Fitting a Minibinder to Acyl Carrier Protein

How does a binder cover a greasy patch that has charged and polar groups around it? That is the problem at this largely helical site on a bacterial acyl carrier protein, where leucines, valines and a phenylalanine lie among serines, threonines and glutamates. Burying the nonpolar groups is favorable, but any polar group buried with them gives up water and needs a new partner.

Target sequence: MEDRDISTGERVVTVVQRLVEERAITRPFSQDDTLTEVGLTSLDAVKLVLLVEDEFNIEIPLSELTVANFRSIATISRLVNRLLTQA

Starting binder, 91 residues: MSLEEEIEEIEREIEELEFEAGMQILFGILIIIRFHPAHHHEPPGSPSFPPALAELIYLLYKIAQRIPEIIKELKKLKIKLEKLRKEYRRQ

Co-folded model of the target and the binder:
Amino acid sequence: MEDRDISTGERVVTVVQRLVEERAITRPFSQDDTLTEVGLTSLDAVKLVLLVEDEFNIEIPLSELTVANFRSIATISRLVNRLLTQA
Amino acid sequence: MSLEEEIEEIEREIEELEFEAGMQILFGILIIIRFHPAHHHEPPGSPSFPPALAELIYLLYKIAQRIPEIIKELKKLKIKLEKLRKEYRRQ
Repeated sequence: MEDRDISTGERVVTVVQRLVEERAITRPFSQDDTLTEVGLTSLDAVKLVLLVEDEFNIEIPLSELTVANFRSIATISRLVNRLLTQA
Repeated sequence: MSLEEEIEEIEREIEELEFEAGMQILFGILIIIRFHPAHHHEPPGSPSFPPALAELIYLLYKIAQRIPEIIKELKKLKIKLEKLRKEYRRQ
């Protein structure tokens, strides 16, 4: 369980890094930073929904498309782990 | 906390609320766009359509409740920020 959580977080970081590179953002970020602190816009957060779904081959339920679930890499990772466990 | 630090903190709060407002709007649009494909086997008139529609309305209602709260807080914070910036300029 702990290794799966770390692996999910690392995969989400990879997805976020692709967006960060598109924006030419060079400052480092952590998994606990909010997406605003990372430097992403709200439109980038919508792109991130799609990128996360593609990376993990999941479809996020309508009820889970919330600001709280997409506040940071850590919250996204917890959501993904929850969805993968349900599947 | 110095005036500079207070100004910076309020600027961060405004940025976070503006980000949330954008996400609420865009997630609301995404929820609507995805509703029909998520229930394409449940056309209007089927037994499962009324509960699905009720869920959609509930999700949009939560977004609709949050947006006015964000706008009210943004107005309050922007007024406070302008006062602090005027005080800073006088120093």

All structures and changes in binding here are computed, not measured. Each candidate carries one or more replacements in the binder and is compared with the working design, the best one so far.

Problem: Is K78R predicted to leave binding intact?

Solution: Yes, essentially untouched. Neither lysine nor arginine at this position in the binder's second helix keeps contact with the target, and the charge is conserved. A backbone hydrogen bond appears between binder Phe19 and target Ser42 without evident benefit, so Lys78 stays.

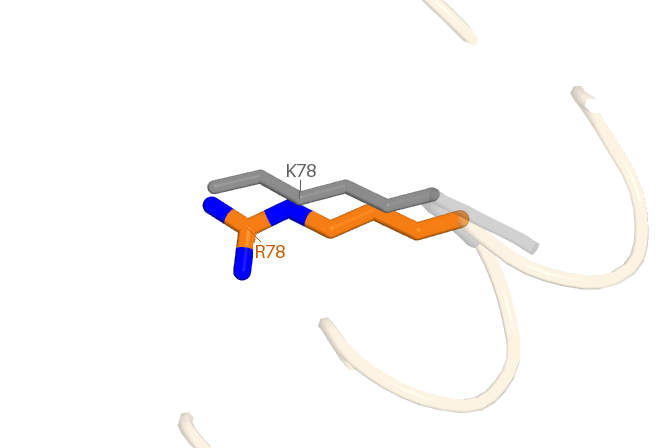
K78R, with no target residue near enough to draw; close-ups show the old side chain in gray, the new in orange and target residues in blue. Only one of the repeated predictions is pictured each time, with dashes for its possible hydrogen bonds; a bond that most other predictions lack is treated as absent in the text.

Problem: Does K80E make the modelled binder stickier?

Solution: No, about equally sticky. This charge reversal in the second helix is also away from the target. Binder Glu16 and Phe19 add contacts with target Thr34 and Thr36, respectively, but the working design is unchanged.

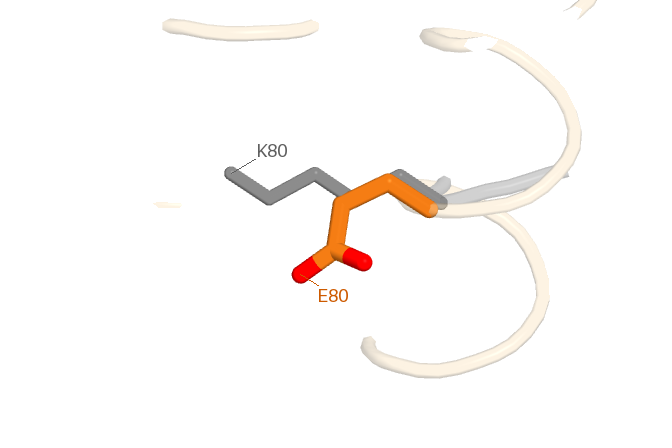
K80E, with no target residue in range.

Problem: How does R34W+L59T compare with the working design in predicted affinity?

Solution: It falls far short, and no reliable bound arrangement emerges. Binder Arg34, in the first helix, normally forms a salt bridge with target Glu53 and rests against target Leu62. Binder Leu59, in the second, covers target Leu62 and Ser63. Tryptophan cannot supply the charge, and threonine offers less nonpolar surface, so either replacement could be responsible.

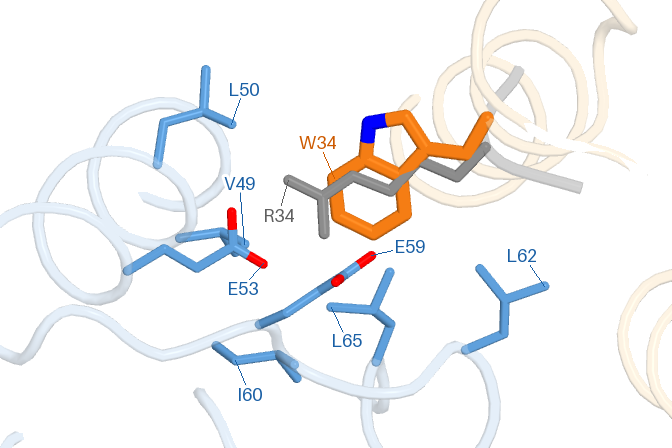
R34W, with target residues including Glu53 and Leu62.

Problem: Does F35Q+L59I preserve binding in the prediction?

Solution: No, it impairs binding. Binder Gln35 leans on target Leu62, which Phe35 only grazes, and Ile59 keeps the partners of Leu59. Elsewhere, binder Glu16 gains target Thr34, while binder Glu15 loses target Thr36 and binder Ile31 loses target Leu65. A polar amide or a differently branched side chain may fit less well around Leu62, but this pair cannot tell us which.

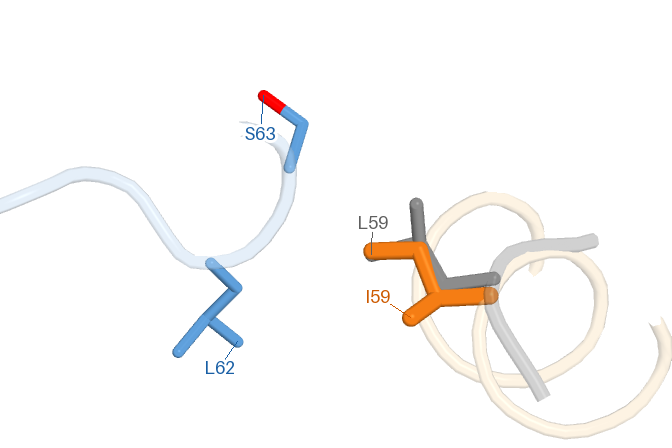
L59I beside target Leu62 and Ser63.

Problem: Is E16I+R34F expected to make the binder stickier?

Solution: No, far less sticky, with no dependable placement on the target. Binder Glu16 ordinarily hydrogen bonds to target Thr34 and Thr36. Isoleucine removes a possible repulsion from nearby target Glu37, but cannot make those bonds, and Phe34 cannot pair with target Glu53. Polar anchors at both ends of the interface disappear together, so their shares of the loss are unknown.

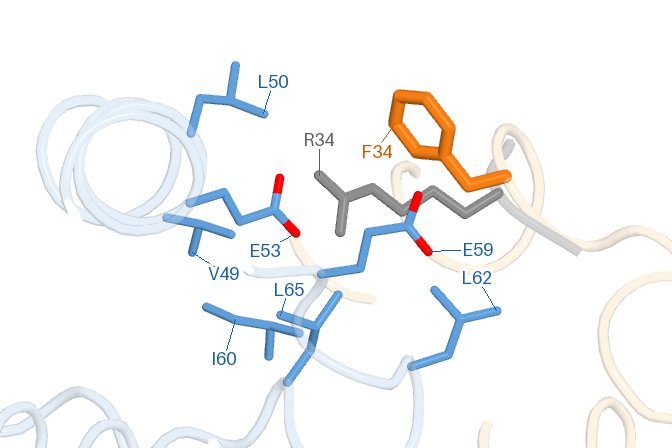
R34F, with target residues including Glu53, Leu62 and Leu65.

Problem: Where does F27W stand against the working design in computed affinity?

Solution: Far below it, and the complex can no longer be modelled with confidence. Binder Phe27, in the first helix, nests among target Val46, Val49, Leu65, Thr66 and Phe70. Tryptophan is also aromatic, so the likely trouble is its larger ring system in a space that phenylalanine already fills.

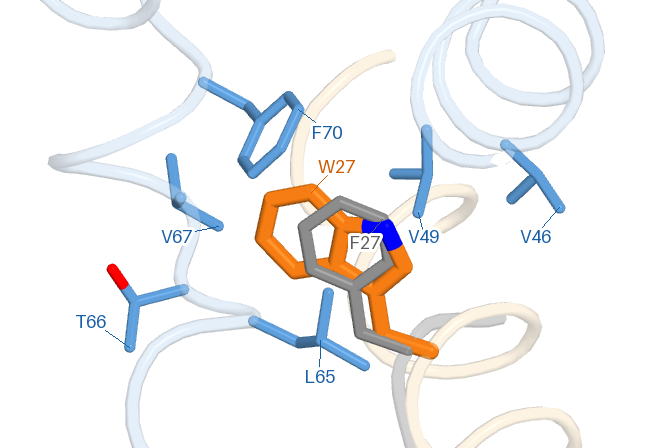
F27W among target Val46, Val49, Leu65, Thr66, Val67 and Phe70.

Problem: Does modelled binding survive E15L+R34H intact?

Solution: No, it is severely impaired. Binder Leu15 only brushes target Thr36, against which Glu15 sits. Binder His34 still touches target Leu62 but lacks the salt bridge to Glu53, and binder Ile31 loses target Leu65. Histidine is shorter than arginine and mostly uncharged. Losing Arg34 is now common to three heavy setbacks, which implicates it, although it is never replaced alone.

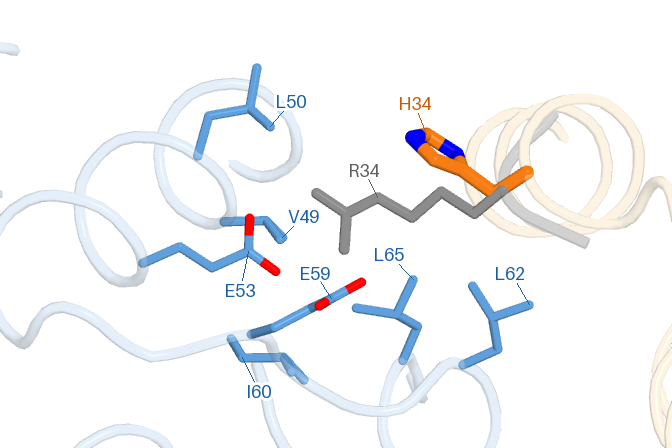
R34H, with target residues including Glu53, Leu62 and Leu65.

Problem: Does F19V+A21L give a stickier binder in the prediction?

Solution: Yes, stickier. Binder Phe19 lies against target Leu35, Thr41 and Ser42, whereas the smaller Val19 meets Thr36. Binder position 21, also in the first helix, has no lasting target contact before or after. Binder Phe27 now reaches target Ala45, and binder Glu16 packs against target Thr34. Less bulk may let the helix settle closer, or Leu21 may support the binder's fold; the two effects are not separated. Both replacements enter the working design.

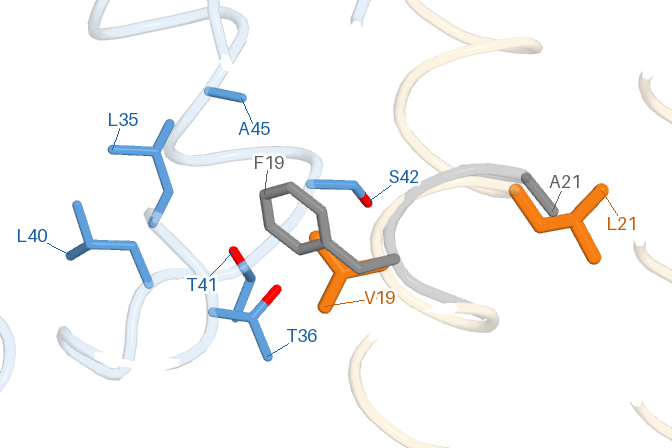
F19V+A21L, with target residues including Leu35, Thr36, Thr41 and Ser42.

Problem: How does the expected affinity of K83R compare with that of the working design?

Solution: It matches closely. One positive side chain replaces another in the binder's second helix, and neither engages the target. Lys83 remains.

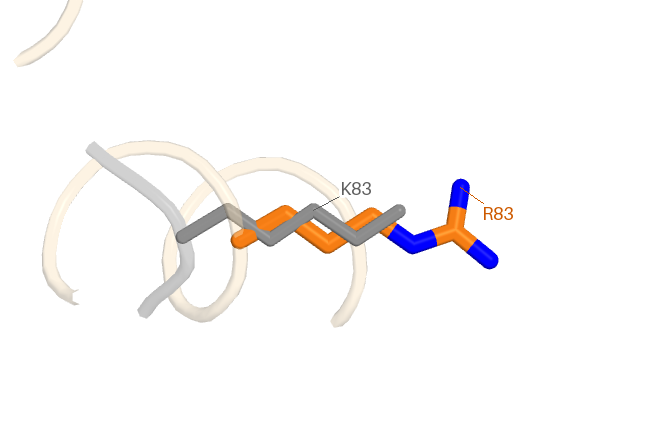
K83R, with no target residue close enough to show.

Problem: Is Q24L+E55H predicted to leave binding intact?

Solution: No, it weakens binding. Binder position 24 lies against target Val67 as either glutamine or leucine, and binder position 55 only skims target Ser63 as either glutamate or histidine. Leucine might seem a natural neighbor for valine, but the contacts stay the same and do not explain the decline.

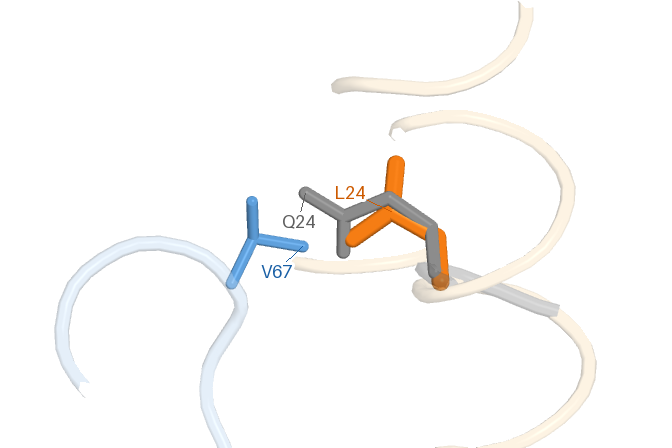
Q24L next to target Val67.

Problem: Does L30R make the modelled binder stickier?

Solution: No, much less sticky, and its position on the target becomes uncertain. Binder Leu30, about a helical turn from Phe27, packs against target Leu65. Arginine probably pushes a long, charged side chain into nonpolar surroundings that cannot compensate it for lost water.

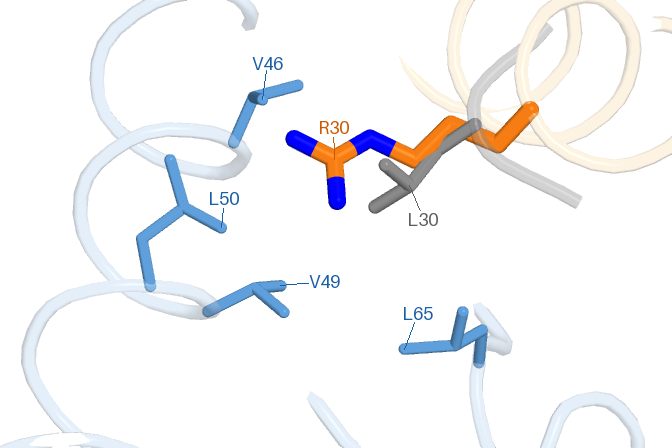
L30R laid onto the earlier design's pose, near target Val46, Val49, Leu50 and Leu65.

Problem: How does P37A compare with the working design in predicted affinity?

Solution: It outperforms it. Neither residue holds a contact with the target, so the interface offers no direct explanation. Proline lacks a backbone NH and tends to disrupt helices, so alanine may steady the first helix just beyond binder Arg34. P37A joins the working design.

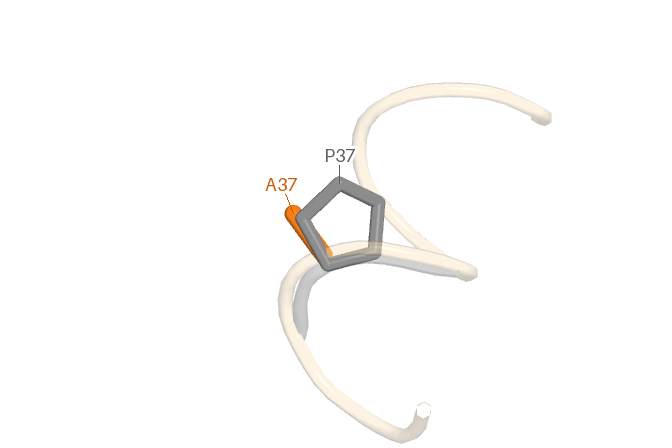
P37A, with no target residue within drawing distance.

Problem: Does P50R preserve computed binding?

Solution: Yes, essentially unchanged. Binder position 50, in the second helix, stays clear of the target with either side chain. Removing a proline is evidently no general recipe for improvement, and Pro50 stays.

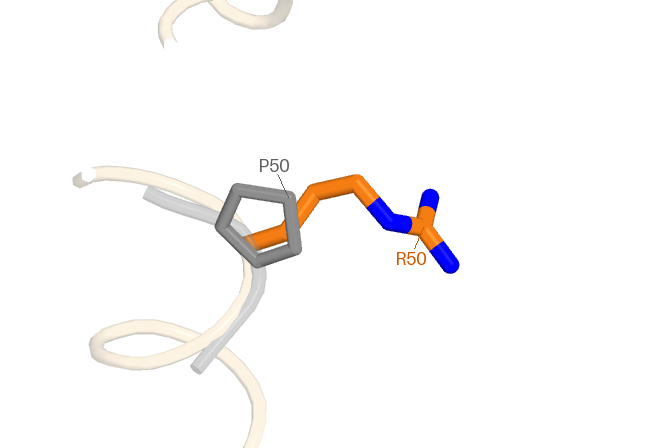
P50R, with no target residue nearby to draw.

Problem: Is I7V+E15A expected to make the binder stickier?

Solution: No, about as sticky as before, and neither replacement is kept. Binder position 7 is off the interface, and Ala15 gives up most of the contact that Glu15 makes with target Thr36. That contact seems dispensable, which strengthens the suspicion that R34H drives the loss in E15L+R34H.

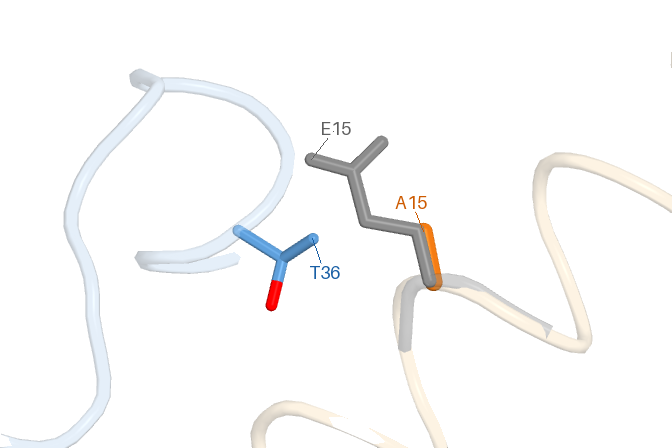
E15A near target Thr36.

Problem: Where does E55H alone stand in modelled affinity?

Solution: Level with the working design, which keeps Glu55. Both side chains make only glancing contact with target Ser63. This points to Q24L as the costly part of Q24L+E55H, with the caveat that the working design has since gained Ala37.

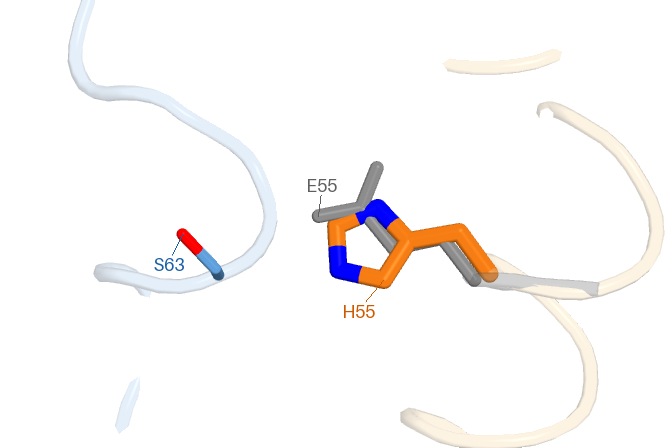
E55H near target Ser63.

Problem: Does M23E leave predicted binding intact?

Solution: No, it impairs binding. Binder Met23, in the first helix, lies against target Ser42, Ala45, Val67 and Phe70. Glutamate loses Phe70 and brings a charge into a mostly nonpolar hollow, a likely cost. Binder Val19, Phe27 and Leu30 pick up new contacts, but binder Glu16 loses its hydrogen bond to target Thr34 and its packing against Thr34 and Thr36.

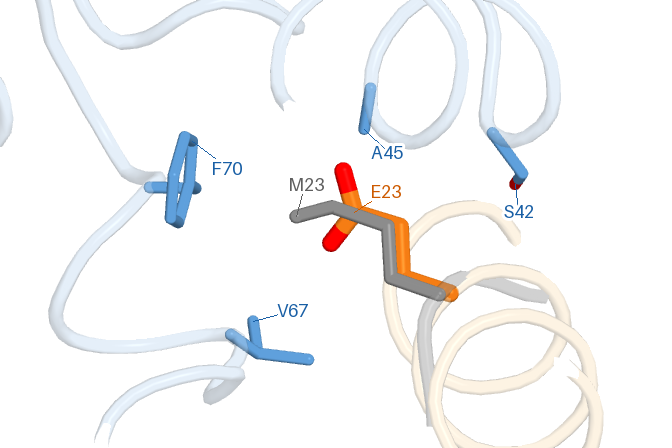
M23E among target Ser42, Ala45, Val67 and Phe70.

Problem: Does E6Q+I79A give a stickier binder in the prediction?

Solution: No, about equally sticky. The binder loses a charge in its first helix and some nonpolar bulk in its second, both at positions without sustained target contact. Neither replacement is adopted.

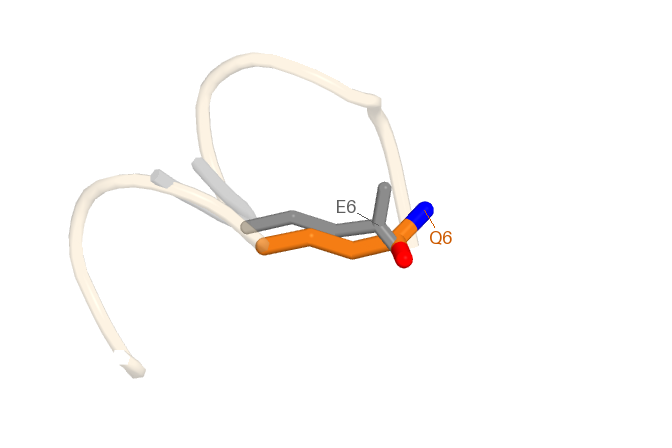
E6Q, with no target residue in range.

Problem: How does M23W compare with the working design in expected affinity?

Solution: It falls far short. Binder Trp23 keeps the partners of methionine and adds target Leu35, while binder Phe27 and Leu30 gain target Val67 and Val49, respectively. However, binder Glu15 loses target Thr36, and binder Glu16 loses its hold on target Thr34. The rigid rings may displace that end of the helix. Taken with M23E, this suggests that the hollow suits a flexible, uncharged side chain of moderate size.

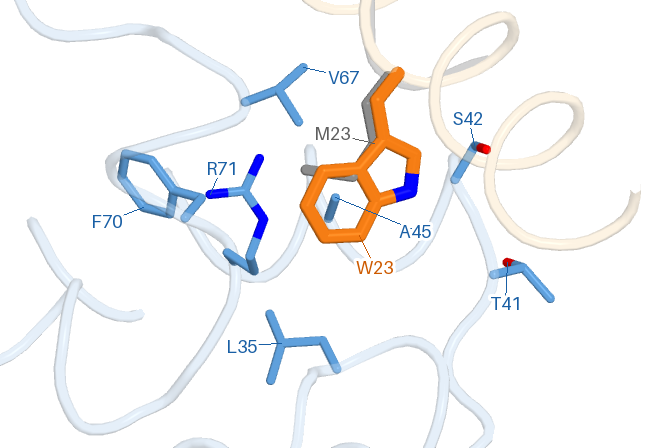
M23W, with target residues including Leu35, Ser42, Ala45, Val67 and Phe70.

The best design overall carries F19V+A21L+P37A. It is predicted to bind far better than the starting binder, with a confidently modelled interface.

Final sequence: MSLEEEIEEIEREIEELEVELGMQILFGILIIIRFHAAHHHEPPGSPSFPPALAELIYLLYKIAQRIPEIIKELKKLKIKLEKLRKEYRRQ

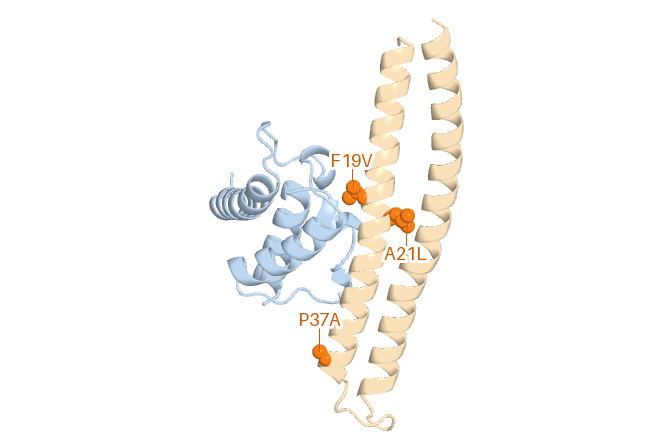
The final complex, with the target in pale blue, the binder in pale orange and the side chains that differ from the start as orange spheres.

What does this target want? The predictions favor a binder helix with a well-fitted nonpolar face: flexible Met23 against target Ala45, Val67 and Phe70, Phe27 among target Val46, Val49, Leu65 and Phe70, and Leu30 against target Leu65. Binder Leu26, Ile31, Phe35 and Leu59 extend that surface, though none is tested alone. The predictions disfavor tryptophan at 23 or 27, glutamate at 23, arginine at 30 and probably leucine in place of Gln24.

At the ends of that face, they favor keeping a long, positive side chain at binder position 34 for target Glu53 and, less certainly, a hydrogen-bonding Glu16 for target Thr34 and Thr36. They also favor the smaller Val19 together with Leu21, and alanine over proline at 37. The other replacements tried away from the interface make little predicted difference.